Interviewer: The surface this nanobody covers is a helix, an adjacent strand and nearby loops on a glutaredoxin domain-containing protein from Blepharisma stoltei.

The target is: MGCYCSGEDRHSDFHGCVNPFVQVVNDQIKEYDVIIYSKSKDEKSFEAKNLLRKYSIAFEYFELDKLNDDNQVHCVLVELTEKRHPPYIFINGKFWGGIVELQKGLESGEIKALLA

The starting nanobody is: EVQLVESGGGLVQPGGSLRLSCAASGFTFSNAHMAWFRQAPGKEREGVSGIVIKFGMTYYADSVKGRFTISSDNAKNTVYLQMNSLRPEDTAVYYCARADGRGGGDLIEEYFEYWGKGTLVTVSS

How does it sit there?

Designer: CDR2 lies against the target's helix around Q28 and reaches F62 and L67, while CDR3 follows the target's E60–E63 strand. Numbering is sequential along each chain, with no antibody scheme. All structures and binding outcomes here are model predictions, not measurements.

Interviewer: Each candidate alters the nanobody and is compared with the incumbent, the best design so far. What do F55W and I108V do?

Designer: They are predicted to stabilize the complex greatly, and form the new incumbent. In CDR2, W55 keeps phenylalanine's contacts with the target's D27, Q28, E31 and Y32, reaches F62, and hydrogen-bonds to Y32, plausibly through its indole NH. V108 loses a faint touch on target Y61. Nanobody G104 gains backbone hydrogen bonds to target Y61 and E63, though M57 and Y59 shed some packing.

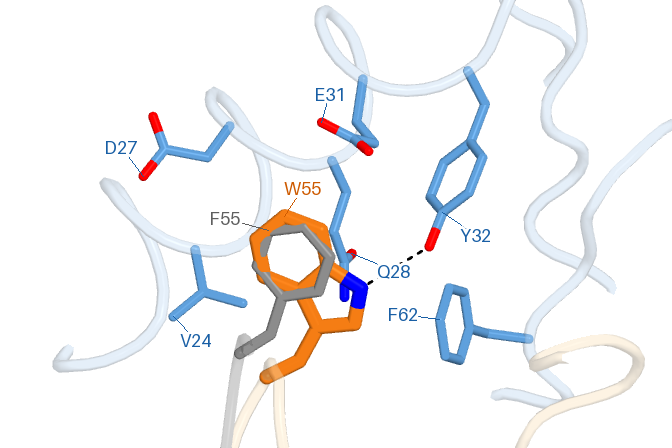
F55W near target Q28, Y32 and F62, with the old side chain gray, the new one orange and target residues blue. Throughout, dashed lines are the polar contacts of just the one model drawn; a bond that most other predictions lack is treated as absent in the text.

Interviewer: What about V52K, G103K and G104R?

Designer: The calculation strongly disfavors them, and finds no reliable placement. V52 had rested on target F62, and both CDR3 glycines had bonded to the strand through their backbones. Long, charged side chains may not fit these close quarters.

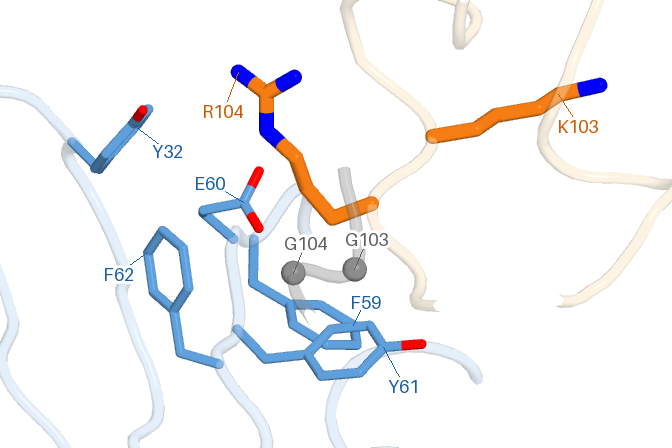
G104R and G103K overlaid on the incumbent's pose, near target E60, Y61 and F62.

Interviewer: And T58W, Y59S and Y111G?

Designer: The predicted effect is negative. W58 keeps its backbone bond to target N68 and adds packing there, and S59 still meets target K66. G111 loses the tyrosine's hydrogen bond to target R53, a possible cost.

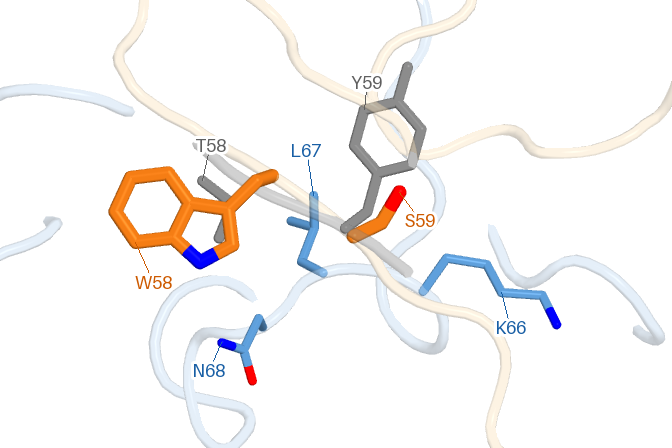
T58W and Y59S beside target K66, L67 and N68.

Interviewer: How do M57A, G101N and Y111F fare?

Designer: This candidate is less likely to bind, by the model. M57 had nestled against the target's F21, F62 and L67, whereas alanine only grazes F62 and L67, probably underfilling a hydrophobic patch. N101 loses a light touch on target E60, and F111 lacks the hydroxyl that bonded to R53.

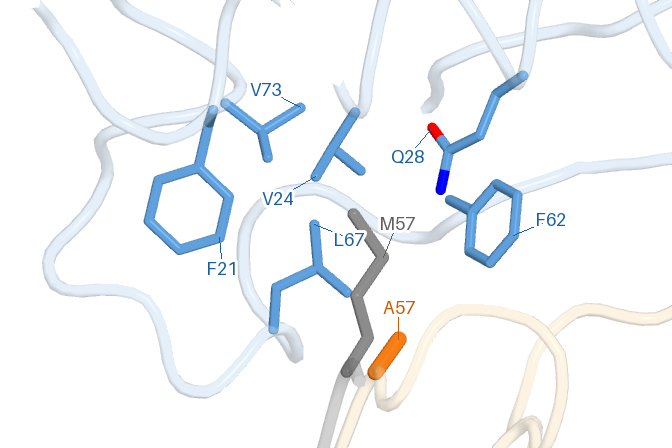
M57A with target F21, F62 and L67.

Interviewer: What happens with Y59S and G104Y?

Designer: They are predicted to destabilize the complex severely, leaving its arrangement uncertain. Y59S was compatible with a defined pose earlier, so suspicion falls on the bulky ring at 104, where glycine had bonded to the target strand.

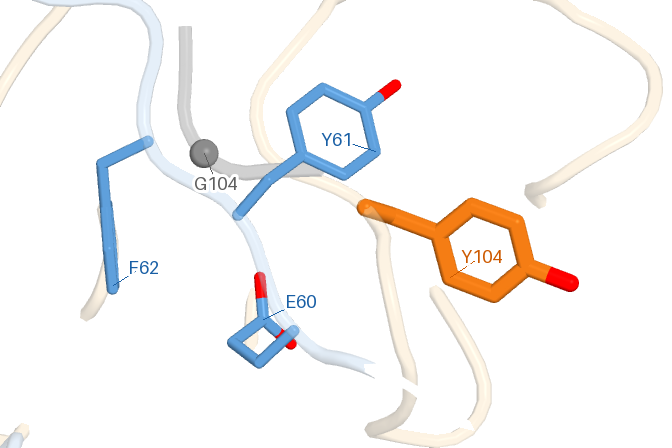
G104Y superimposed on the incumbent's pose, beside target E60, Y61 and F62.

Interviewer: Suppose W55F comes with Y111N?

Designer: The predicted effect is strongly negative. F55 gives up the hydrogen bond to target Y32 and the F62 contact, and N111 loses target R53. Despite some gains elsewhere, the backbone bonds from G103 and G104 disappear, suggesting that tryptophan helps seat CDR3 as well.

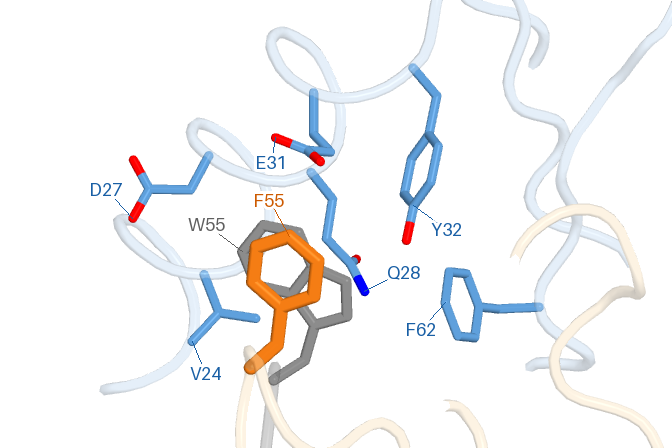
W55F among target Q28, E31, Y32 and F62.

Interviewer: What of G101W and G104H?

Designer: The pair is disfavored by the calculation. H104 keeps both backbone bonds, hydrogen-bonds to target E60 and touches F62. However, W55 loses F62, and W101 finds no lasting partner. Added contacts alone evidently don't secure a better prediction.

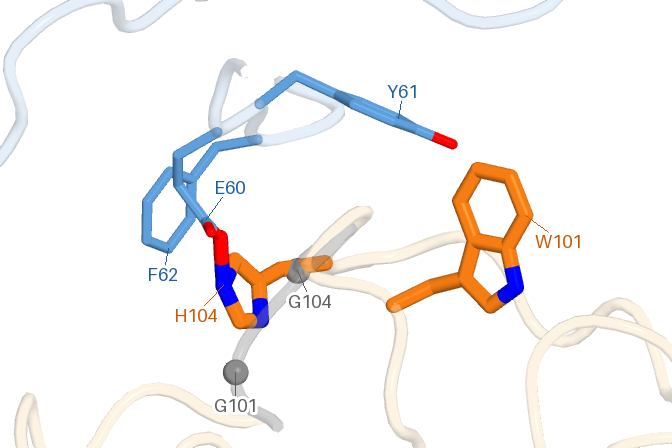
G104H and G101W near target E60, Y61 and F62.

Interviewer: And M57G, G101S and Y111H?

Designer: By the model, binding is far less likely, with no dependable pose. Glycine removes the side chain that met target F21, F62 and L67, which fits the alanine result, although the two CDR3 replacements may contribute.

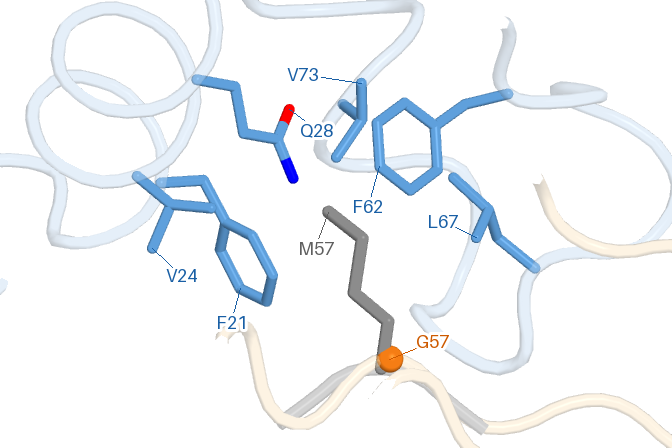
M57G with target F21, V24, F62 and L67.

Interviewer: How about G101T, G103S and G104E?

Designer: They are predicted to destabilize the complex. T101 and S103 behave much like the glycines. E104 hydrogen-bonds to target Y32 and E60, but loses the backbone bonds to Y61 and E63 and brings its negative charge near E60, probably a poor trade. W55 also loses F62.

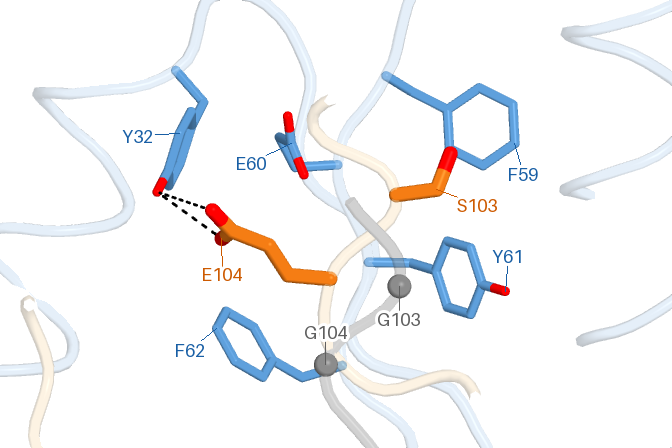
G104E and G103S by target Y32, E60 and Y61.

Interviewer: What follows from W55K and M57T?

Designer: The calculation disfavors them heavily and cannot settle on a placement. Lysine might seem suited to the target's acidic D27 and E31, but it lacks tryptophan's broad ring, and threonine lacks methionine's hydrophobic reach.

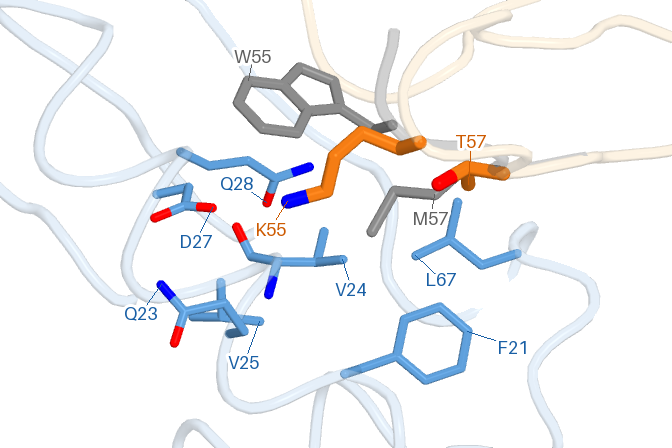
W55K and M57T mapped onto the incumbent's pose, near target F21, V24, D27 and Q28.

Interviewer: And W55F with G101T and R102P?

Designer: The predicted effect is large and negative. P102 presses against target A58 and E60, which arginine only brushed, and T101 changes little. F55 again loses the Y32 bond and F62 contact, and G104 again loses its strand bonds. That repetition points toward position 55.

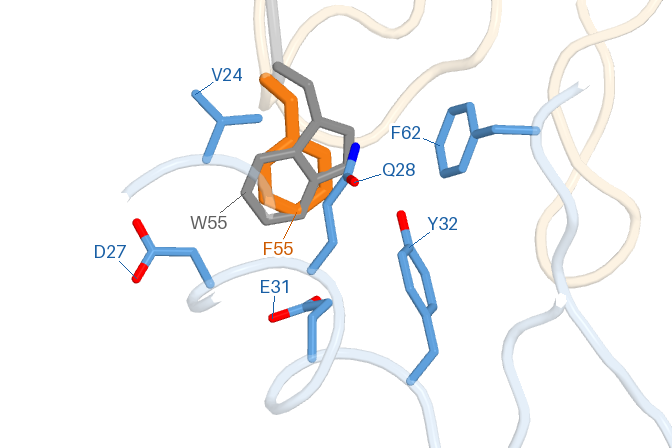
W55F beside target D27, Y32 and F62.

Interviewer: What do R102T and G103I give?

Designer: They give a candidate that the model finds less likely to bind. T102 contacts target E60 and takes over the backbone bond to it from position 103, while I103 leans on Y61. These contacts don't explain the decline.

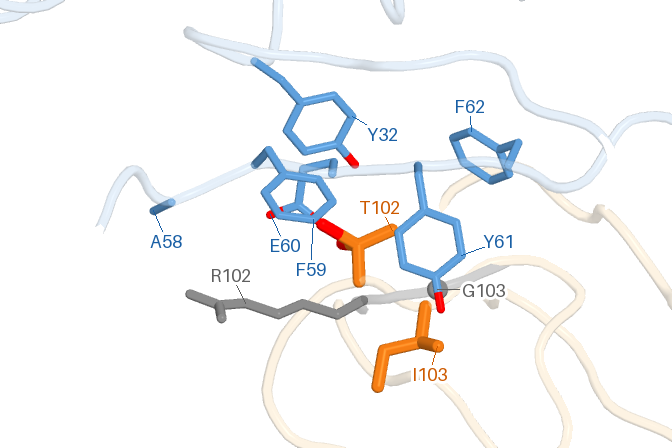
R102T and G103I along target E60, Y61 and F62.

Interviewer: What about G101T, R102I and G103V?

Designer: These are favored by the calculation and carried forward. I102 lies against the target's Y32, E60 and F62, with backbone bonds to E60 and Y61. V103 trades glycine's E60 bond for packing against Y61, T101 remains peripheral, and W55 loses F62. Branched hydrophobic side chains suit extended backbones and aromatic neighbors, so isoleucine plausibly helps, though no candidate isolates it.

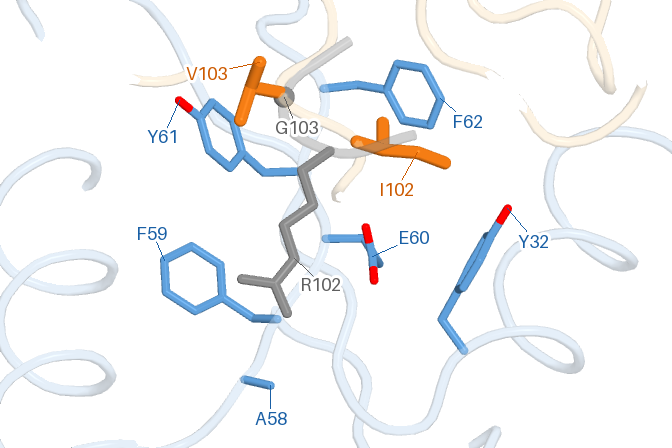
R102I and G103V with target Y32, E60, Y61 and F62.

Interviewer: How does that incumbent take W55T and G105H?

Designer: Binding becomes much less likely, by the model, and no trustworthy pose emerges. Threonine is probably too small to cover the target helix and reach Y32 as tryptophan did. Histidine may also crowd target E63 and K66, which G105 only skimmed.

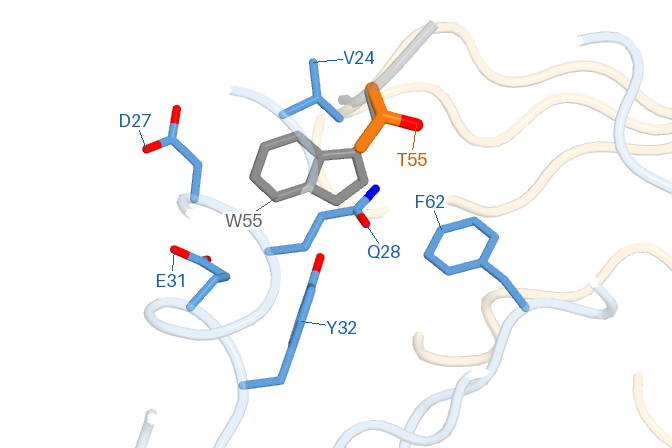
W55T overlaid on the incumbent's pose, near target Q28, E31 and Y32.

Interviewer: And H33E with D100R?

Designer: The predicted effect is strongly positive, making this the incumbent. Neither position, in CDR1 and CDR3 respectively, holds a steady target contact before or after, and I102 loses its backbone bond to target E60. The contacts offer no explanation. The opposite charges might help organize the nanobody's loops, but that is conjecture.

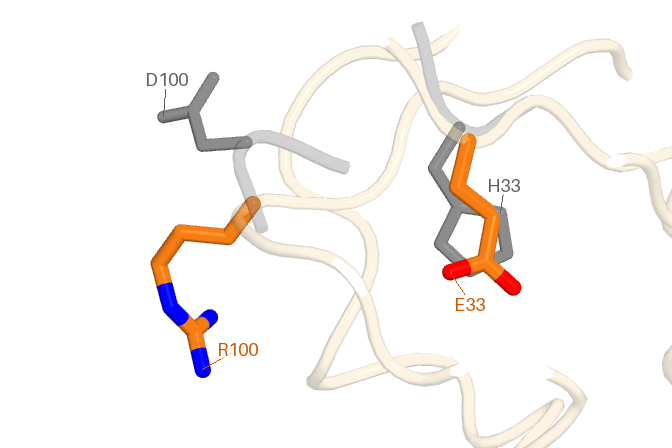
H33E and D100R, with no target residue close enough to draw.

Interviewer: What comes of I102M and G104D?

Designer: They are predicted to destabilize the complex sharply, and its geometry becomes unreliable. Both positions had made backbone bonds to the target strand. Aspartate may be repelled by target E60 and E63, while flexible methionine may fit Y32 and F62 less snugly.

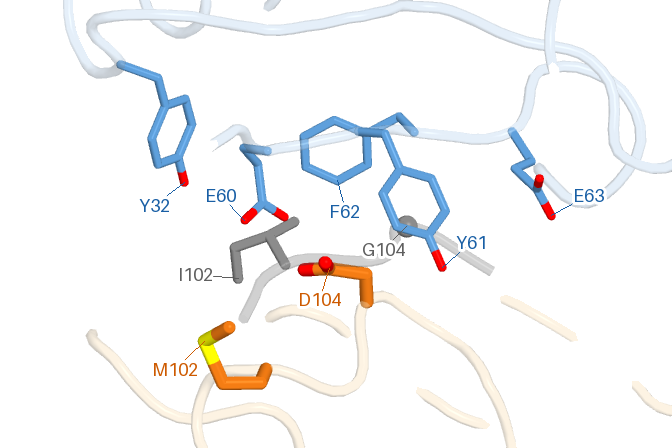
G104D and I102M placed on the incumbent's pose, near target Y32, E60, F62 and E63.

Interviewer: And T101V, I102S and G105A?

Designer: The calculation disfavors them by a wide margin. V101 and S102 hold no steady contact, V103 leaves target Y61, and G104 loses its strand bonds. A105 instead bonds to Y61 and touches F62, and Y111 regains target R53. The loop seems to shift, perhaps because serine cannot anchor it as isoleucine did.

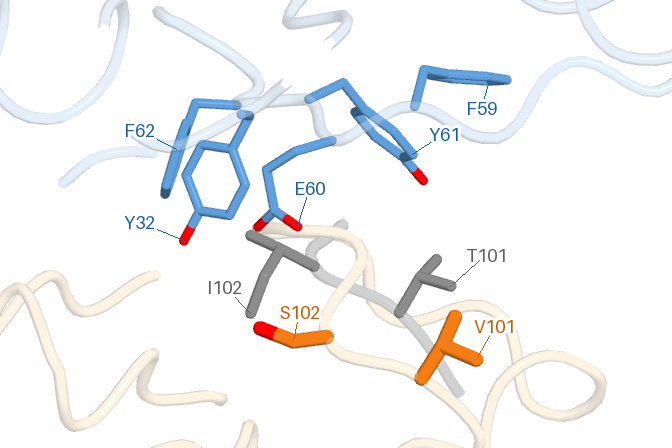
I102S and T101V near target Y32, E60 and F62.

Interviewer: Which design is best overall?

Designer: It is the one carrying H33E, F55W, D100R, G101T, R102I, G103V and I108V. The calculation favors it greatly over the start, and its interface is confidently predicted.

Its sequence is: EVQLVESGGGLVQPGGSLRLSCAASGFTFSNAEMAWFRQAPGKEREGVSGIVIKWGMTYYADSVKGRFTISSDNAKNTVYLQMNSLRPEDTAVYYCARARTIVGGDLVEEYFEYWGKGTLVTVSS

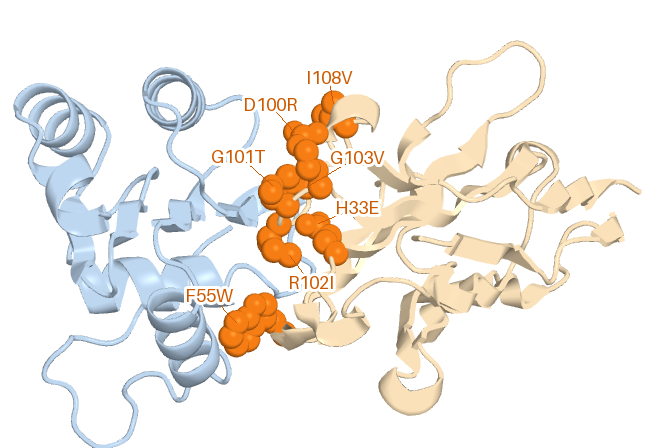
The final complex, with the target pale blue, the nanobody pale orange and side chains that differ from the start as orange spheres.

Interviewer: So what does this target want from a binder?

Designer: The predictions favor hydrophobic coverage around the target's Y32 and F62, alongside backbone pairing with its strand. In CDR2, that means tryptophan at 55, spanning the helix and bonding to Y32, and a long hydrophobic side chain at 57 against F62 and L67. V52 also meets F62, and K54 forms a salt bridge with target E31.

In CDR3, they favor branched hydrophobic residues, I102 and V103, followed by G104, whose backbone bonds to target Y61 and E63. The nanobody's E33 and R100 are favored together despite lying off the interface.

They disfavor candidates that shrink 55 or 57, put a small polar residue at 102, or add bulk or charge at 104. Because the replacements come in groups, each of these single-position preferences remains an inference.